# Tuning a nanobody against a Bacillaceae phosphatase

The surface this nanobody covers is built mostly from helices and loops, with exposed aromatic side chains, prolines and charged groups. It belongs to a histidine phosphatase family protein from Bacillaceae, and the sequence shown may be a single domain.

Target sequence: MDCYVAVTLFRHGITQANREQTYLGWYDVPITEYAHKTLKALQSSMPSYDYCLSSDLARCRQTVEILCPNLKHMESDAFREMHFGQWEFKTYADLCQDKTYQNWLSDPFSKRPPDGECFADMEKRVMIGWQSLTKTIHHAGHREVLLVTHGGVIRLLLTKLADEARHFWEWQVPHGSGIRLCWTYHNWREGGRCTSLQVVPTMGNENG

Starting nanobody: EVQLVESGGGLVQAGGSLRLSCVASGIYPFFLAVAWYRQPPGNERDWVATIAIGATYYADSVKGRFTVSRDNAKNTLYLQMNSLEPEDTATYYCWDEWISIWGQGTLVTVSS

Predicted complex (target, then binder):
Amino acid sequence: MDCYVAVTLFRHGITQANREQTYLGWYDVPITEYAHKTLKALQSSMPSYDYCLSSDLARCRQTVEILCPNLKHMESDAFREMHFGQWEFKTYADLCQDKTYQNWLSDPFSKRPPDGECFADMEKRVMIGWQSLTKTIHHAGHREVLLVTHGGVIRLLLTKLADEARHFWEWQVPHGSGIRLCWTYHNWREGGRCTSLQVVPTMGNENG
Amino acid sequence: EVQLVESGGGLVQAGGSLRLSCVASGIYPFFLAVAWYRQPPGNERDWVATIAIGATYYADSVKGRFTVSRDNAKNTLYLQMNSLEPEDTATYYCWDEWISIWGQGTLVTVSS
Repeated sequence: MDCYVAVTLFRHGITQANREQTYLGWYDVPITEYAHKTLKALQSSMPSYDYCLSSDLARCRQTVEILCPNLKHMESDAFREMHFGQWEFKTYADLCQDKTYQNWLSDPFSKRPPDGECFADMEKRVMIGWQSLTKTIHHAGHREVLLVTHGGVIRLLLTKLADEARHFWEWQVPHGSGIRLCWTYHNWREGGRCTSLQVVPTMGNENG
Repeated sequence: EVQLVESGGGLVQAGGSLRLSCVASGIYPFFLAVAWYRQPPGNERDWVATIAIGATYYADSVKGRFTVSRDNAKNTLYLQMNSLEPEDTATYYCWDEWISIWGQGTLVTVSS
């Protein structure tokens, strides 16, 4: 099956905030030194991209700069993670006694963190960004695209674009890795779902 | 450095129950988003269940039989498995979404 257009959805390298299990949406923090070294080591096994972009948050910019060292990447705030508002950079322990937070936990898809986004807000923003990206790919004739973004964004896009039904949380998206979505000419031209998925980088057989 | 350690696997008769545990060692005191996967002998890892941000989700094959829970005081997540069937035989792994790590797995064998 021929791959006419490929888009790799790549999750930024891990940050210290991730390791501390904070709510990390729009709060702007860098990847760890460990993540930097790990990403640099895998760069040579990645495809040669003809277009690279990222969310505009530092952790994504740093990741795309490592993975696409020979191209100037583009940035878009459309591909930011969900905005956690006043709960940014806080942990469960910081919030667990807050009644608004407790109510949000019981119904997180219909309720917003204070000053934050609900699922529908993020979905609209991301899908507008995706449509803009597809227009750029059509206009410039790109064939091998890298988008460095966040876990929630990748899961959302996979739910919309993959040809298999999976639950949002069923998609496994490790930090510092990605999923390459491939379209045939017909599926890409018709605005259809991708026809194959490949985990990136291609890992050895690891059972962990 | 954080490690996830699963335990509670073993041999159980069909129709029986087991409770698996996943304990995080290191500096993180609790789980916010975790998934359970299982790898049947000679097969790929399959998703079992996820507990995340106020909700739990289950694969159709385990819905109604398995329950995910957590105990913050013990820094432990549980998978309660009831009405076990031979096809539930697998190595069970926990996966922490927030820090992108796997546990080492615990073997569950369900005899007919």

Residues are numbered sequentially along each chain, without an antibody numbering scheme. At the start, the binder's CDR1 loop lies against target Arg19 to Gln21, Tyr23 and Tyr92. CDR2 covers target Trp104, Leu105, Pro108, His167 and Trp169, while CDR3 reaches Arg11, Arg155 and the stretch from Gln172 to His175.

All structures and binding effects here are computed estimates that experiments would have to confirm. Each variant is built on and compared with the current lead, initially the starting nanobody.

## 1. Tyr57 to Phe, Ile99 to Leu

Mutating Tyr57 to Phe in CDR2 and Ile99 to Leu in CDR3 decreases predicted affinity. In the lead, Tyr57 rests against target His167 and Trp169, and Ile99 against target Arg19. The mutations only remove a hydroxyl and move a branch point, yet the variant has no reliable placement on the target, leaving the cause unclear. Neither is kept.

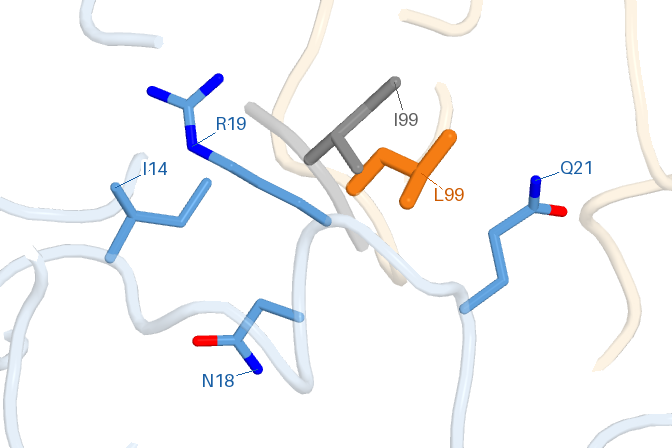
Ile99 to Leu near target Ile14, Arg19 and Gln21, with the old side chain gray, the new one orange and target residues blue. The close-ups each come from a single predicted structure, whose polar contacts are dashed; only those that persist from model to model count as bonds in the text.

## 2. Ala52 to Gly, Gly54 to Phe

With Ala52 to Gly and Gly54 to Phe, both in CDR2, the variant badly underperforms in silico. Ala52 touches target Trp169, and Gly54 just brushes target Leu105. The new binding mode is uncertain, but losing the methyl could weaken packing, and a phenyl ring could crowd the loop. The lead stands.

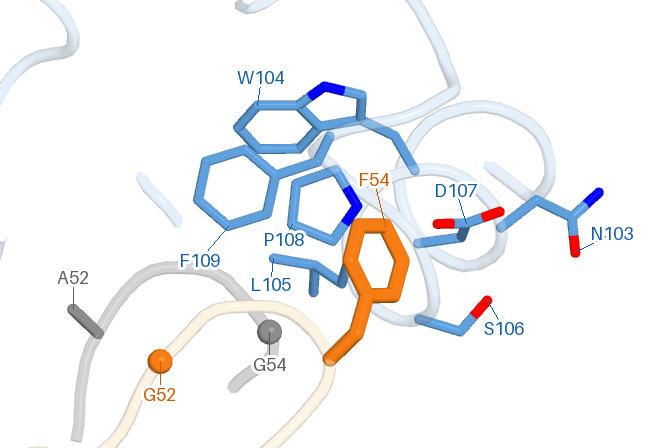
Ala52 to Gly and Gly54 to Phe, overlaid on the earlier pose near target Trp104, Leu105 and Pro108.

## 3. Phe30 to Asn, Ser100 to Tyr

Phe30 to Asn in CDR1, paired with Ser100 to Tyr in CDR3, is predicted to diminish binding. Phe30 leans on target Tyr92. Ser100 nestles against target Pro174 and hydrogen-bonds to both the backbone and side chain of His175. No trustworthy complex emerges, though Asn offers less nonpolar surface and Tyr may be too long to make serine's bonds. Both are dropped.

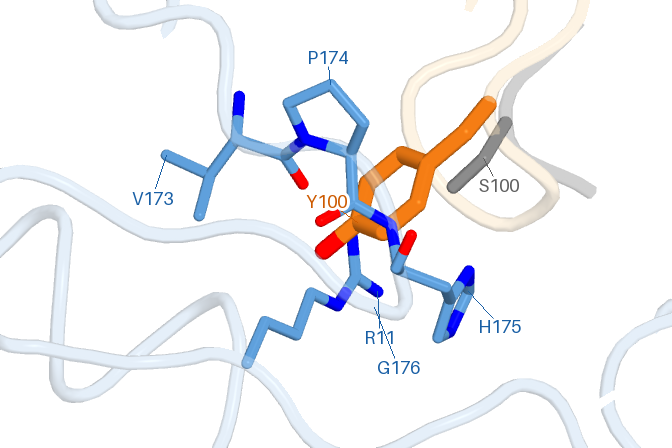
Ser100 to Tyr, overlaid on the earlier pose beside target Pro174 and His175.

## 4. Tyr28 to Arg, Ile99 to Tyr

Predicted affinity falls when Tyr28 in CDR1 becomes Arg and Ile99 becomes Tyr. Tyr28 lies along target Arg19, Glu20 and Gln21, hydrogen-bonding to the Arg19 backbone, and Ile99 also meets Arg19. Added positive charge or bulk near that arginine might be unfavorable, but the modelled complex is too uncertain to tell. The lead is unchanged.

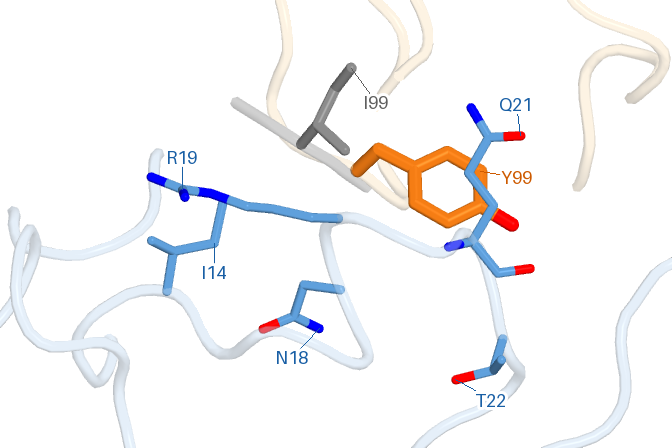
Ile99 to Tyr among target Ile14, Asn18, Arg19 and Gln21.

## 5. Tyr28 to Arg, Asp96 to Gly

Combining Tyr28 to Arg with Asp96 to Gly in CDR3 also underperforms in silico. Glycine cannot make the side-chain hydrogen bond that Asp96 forms with target Gln21, and it may loosen the loop. With no dependable pose, and Arg28 again accompanied by another mutation, neither can be singled out. The pair is set aside.

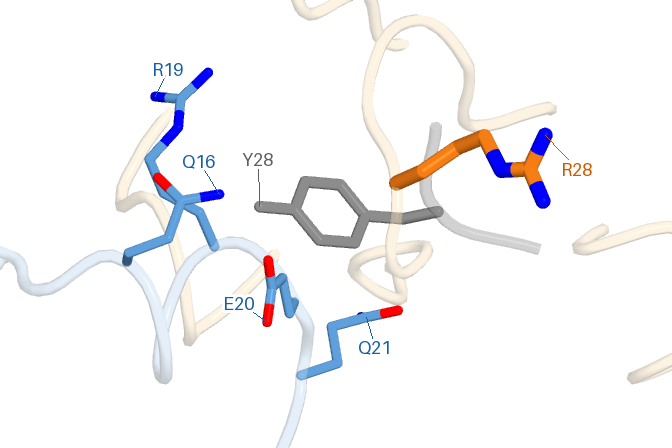
Tyr28 to Arg, overlaid on the earlier pose near target Arg19, Glu20 and Gln21.

## 6. Tyr28 to His, Ser100 to Trp

Tyr28 to His with Ser100 to Trp is predicted to diminish binding sharply. Histidine has less reach than tyrosine toward target Arg19, while tryptophan replaces the small hydroxyl beside target His175 with a large double ring. Crowding is plausible, although the variant's position on the target is unresolved. Neither advances.

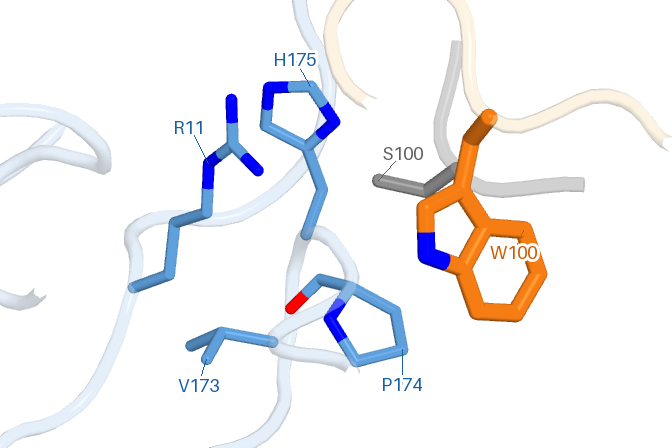
Ser100 to Trp beside target Val173, Pro174 and His175.

## 7. Tyr28 to Lys, Glu97 to Trp

A large drop in predicted affinity follows Tyr28 to Lys and Glu97 to Trp. Glu97, in CDR3, forms salt bridges with target Arg11 and Arg155, which tryptophan cannot reproduce, and Lys28 gives up the ring beside target Arg19. The lost charge pairing is a likely contributor, but there is no convincing pose to check. The lead stays.

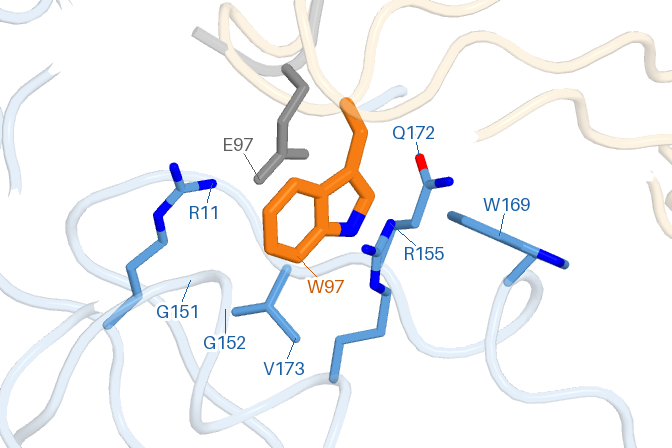
Glu97 to Trp near target Arg11, Arg155 and Trp169.

## 8. Phe31 to Thr, Ser100 to Asn

The variant carrying Phe31 to Thr in CDR1 and Ser100 to Asn falls far behind in silico. Phe31 only grazes target Gln21, though it could help shape its own loop. Asparagine can hydrogen-bond, but perhaps not with the geometry serine offers target His175. The variant cannot be placed with confidence and is discarded.

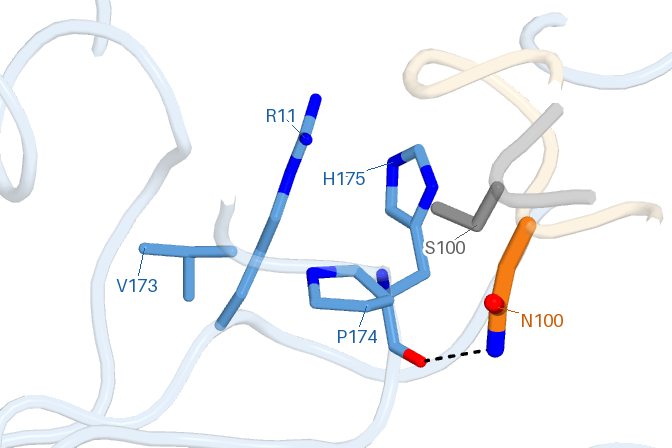
Ser100 to Asn next to target Pro174 and His175.

## 9. Tyr28 to Gln, Leu32 to Ala

Tyr28 to Gln and Leu32 to Ala, both in CDR1, leave predicted affinity about the same. Gln28 keeps only a faint touch on target Gln21. Ala32 makes no persistent contact, whereas Leu32 meets target Gln21, Tyr23 and Tyr92. Losing so much at no evident cost suggests that these contacts are dispensable in this design. Without a gain, the lead is retained.

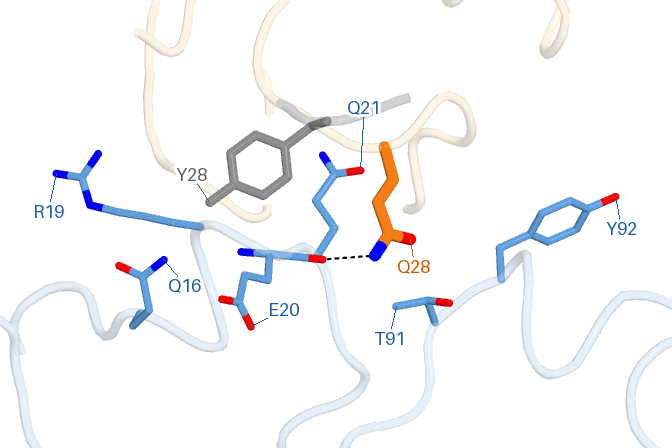
Tyr28 to Gln near target Arg19, Glu20 and Gln21.

## 10. Phe31 to Leu, Ala52 to Leu

Phe31 to Leu together with Ala52 to Leu is predicted to boost binding. Leu31 gives up phenylalanine's light contact with target Gln21, while Leu52, like alanine, sits against target Trp169. A larger hydrophobic group may cover that ring better, though the contacts alone do not explain the gain: binder Phe30 even loses target Tyr92, and binder Asp96 its bond to Gln21. This variant becomes the current lead.

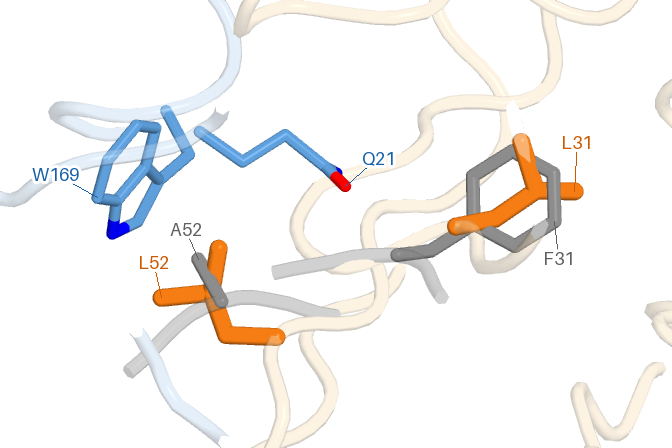
Phe31 to Leu and Ala52 to Leu, with target Gln21 and Trp169.

## 11. Ile53 to Gly, Glu97 to Asp

Predicted affinity increases greatly with Ile53 to Gly in CDR2 and Glu97 to Asp. Ile53 presses on target Tyr92 and Leu105, whereas Gly53 only skims Tyr23, Tyr92 and Tyr101. Asp97 preserves the salt bridges to target Arg11 and Arg155 and adds a hydrogen bond from its own backbone to Arg11.

Elsewhere, binder Phe30 reaches target Ala93, binder Trp47 meets target Trp169, and the backbone of binder Leu32 bonds to target Gln21, which binder Tyr28 releases. A shorter acid and a less bulky CDR2 may let the nanobody seat more closely. Both mutations enter the lead.

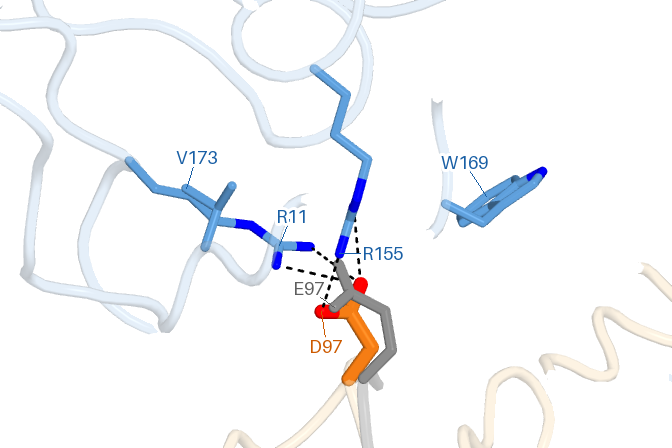
Glu97 to Asp with target Arg11, Arg155 and Trp169.

## 12. Leu52 to Val, Ile99 to Thr

Changing Leu52 to Val and Ile99 to Thr outperforms the current lead in silico. The pose shifts, and Val52 contacts target Pro108 and Phe109 as well as Trp169, suggesting that its compact shape suits this hydrophobic cluster. Thr99 trades isoleucine's packing against target Ile14 and Arg19 for glancing contacts with them and their neighbors.

Binder Tyr28 gains target Glu20 and Gln21, and binder Phe30 moves from target Ala93 to Leu105. Binder Leu32 and Tyr37 lose their hydrogen bonds to target Gln21 and the Glu170 backbone, respectively. The pair is carried forward.

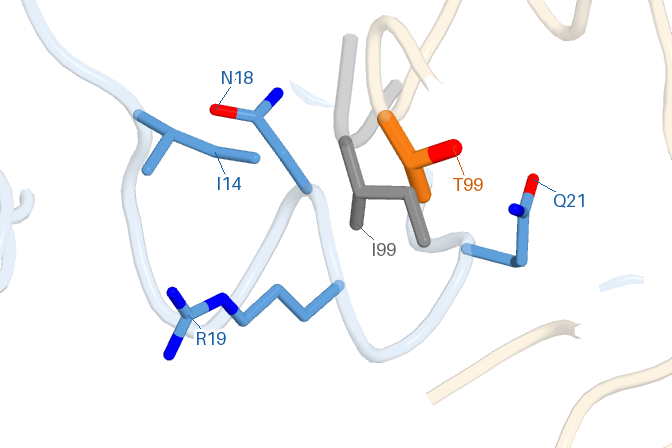
Ile99 to Thr near target Ile14, Asn18, Arg19 and Gln21.

## 13. Tyr57 to His, Ser100 to Ala

Tyr57 to His with Ser100 to Ala lowers predicted affinity steeply. His57 still meets target His167 and Trp169 and adds a hydrogen bond to Trp169. Ala100 stays against target Pro174 but loses the bonds to His175, a plausible cost of removing the hydroxyl. As the pose shifts, binder Tyr37 regains its Glu170 bond, but binder Phe30 and Leu32 lose contacts with target Tyr92, Leu105 and Trp104. The lead holds.

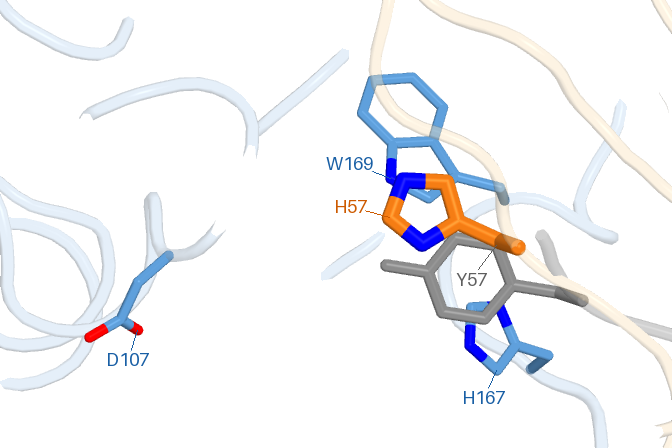
Tyr57 to His beside target His167 and Trp169.

## 14. Tyr28 to Trp, Val52 to Thr

After Tyr28 to Trp and Val52 to Thr, the variant underperforms by a wide margin in silico. Trp28 finds no stable contact where tyrosine meets target Glu20 and Gln21. Thr52 retains target Trp169 but loses Pro108 and Phe109. Threonine has valine's shape, so its polar hydroxyl may be the mismatch. Binder Gly54 also loses its backbone-to-backbone hydrogen bond with target Leu105, and binder Phe30 and Leu32 pull away from Leu105 and Trp104. Neither mutation is adopted.

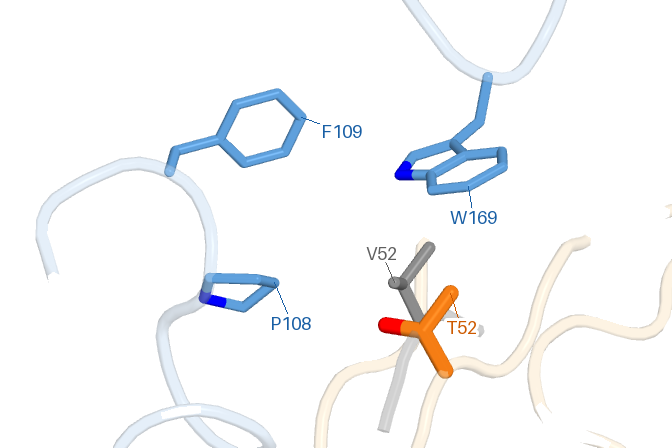
Val52 to Thr with target Pro108, Phe109 and Trp169.

## 15. Leu31 to Asp, Leu32 to Met

Leu31 to Asp and Leu32 to Met are together predicted to diminish binding greatly. Leu31 now rests on target Gln21, which Asp31 hardly reaches. Met32 keeps target Tyr23 but exchanges Trp104 for Tyr92. Binder Tyr28 loses target Glu20, and binder Phe30 loses Tyr92 and Leu105, so the new charge or the more flexible side chain may unsettle CDR1. Both leucines remain.

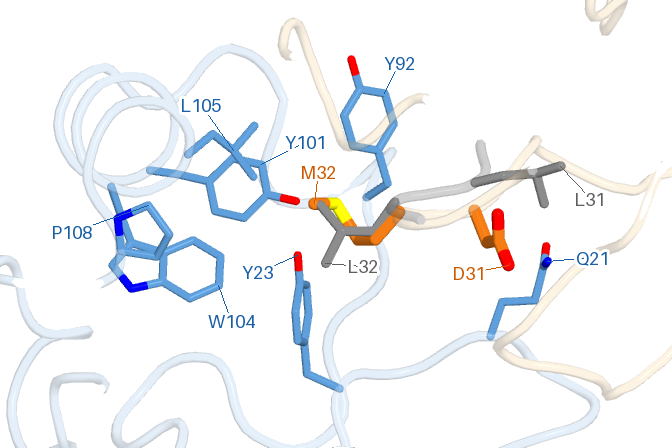
Leu31 to Asp and Leu32 to Met near target Gln21, Tyr23, Tyr92 and Trp104.

## 16. Tyr28 to Ile, Tyr57 to Ile

Mutating both Tyr28 and Tyr57 to Ile decreases predicted affinity substantially. Ile28 keeps target Gln21 and swaps Glu20 for Arg19, while Ile57 keeps target His167 and Trp169, perhaps fitting them less well than tyrosine does. Other contacts disappear: binder Leu32 with target Trp104, binder Val52 with target Pro108, and the bond from binder Gly54 to target Leu105. The lead is kept.

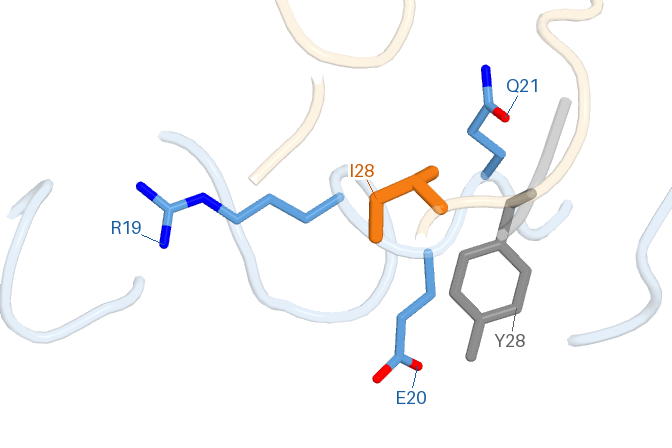
Tyr28 to Ile near target Arg19, Glu20 and Gln21.

## The final design

Variant 12 is the best overall and far outperforms the starting nanobody in silico, with a confidently modelled interface. It carries Phe31 to Leu, Ala52 to Val, Ile53 to Gly, Glu97 to Asp and Ile99 to Thr.

Final sequence: EVQLVESGGGLVQAGGSLRLSCVASGIYPFLLAVAWYRQPPGNERDWVATIVGGATYYADSVKGRFTVSRDNAKNTLYLQMNSLEPEDTATYYCWDDWTSIWGQGTLVTVSS

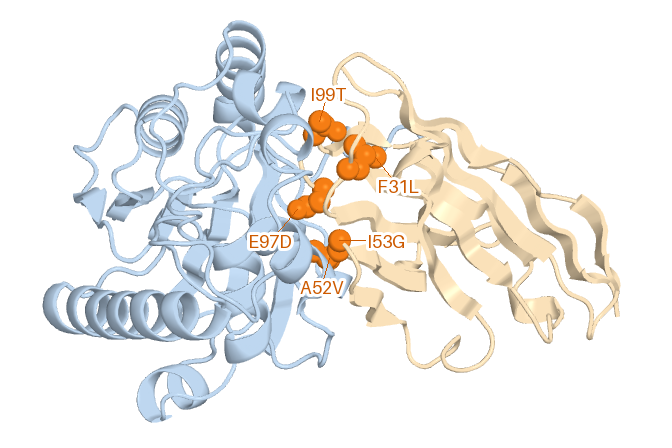
The final complex, with the target pale blue, the binder pale orange and side chains that differ from the start as orange spheres.

## What this target wants from a binder

Because mutations come in pairs, preferences at single positions are inferences. The predictions favor an acid at binder position 97, facing target Arg11 and Arg155, with Asp in the best design. They favor a compact hydrophobic residue at 52, against target Pro108, Phe109 and Trp169, with Gly53 and Gly54 alongside. Binder Trp47 and Tyr57 help enclose Trp169, and Ser100 supplies a small hydroxyl for target His175. Every variant replacing Tyr57 or Ser100 underperforms in silico.

Along target Arg19 to Tyr23, the predictions favor Leu31 and a modest side chain such as Thr at 99. Tyr28 and Leu32 look less essential, since Gln and Ala are tolerated together in the starting design, but no variant replacing either brings a gain.

The computed results argue against bulk at 54, 99 or 100, loss of the charge at 97, polar residues at 31 or 52, and positive charge at 28.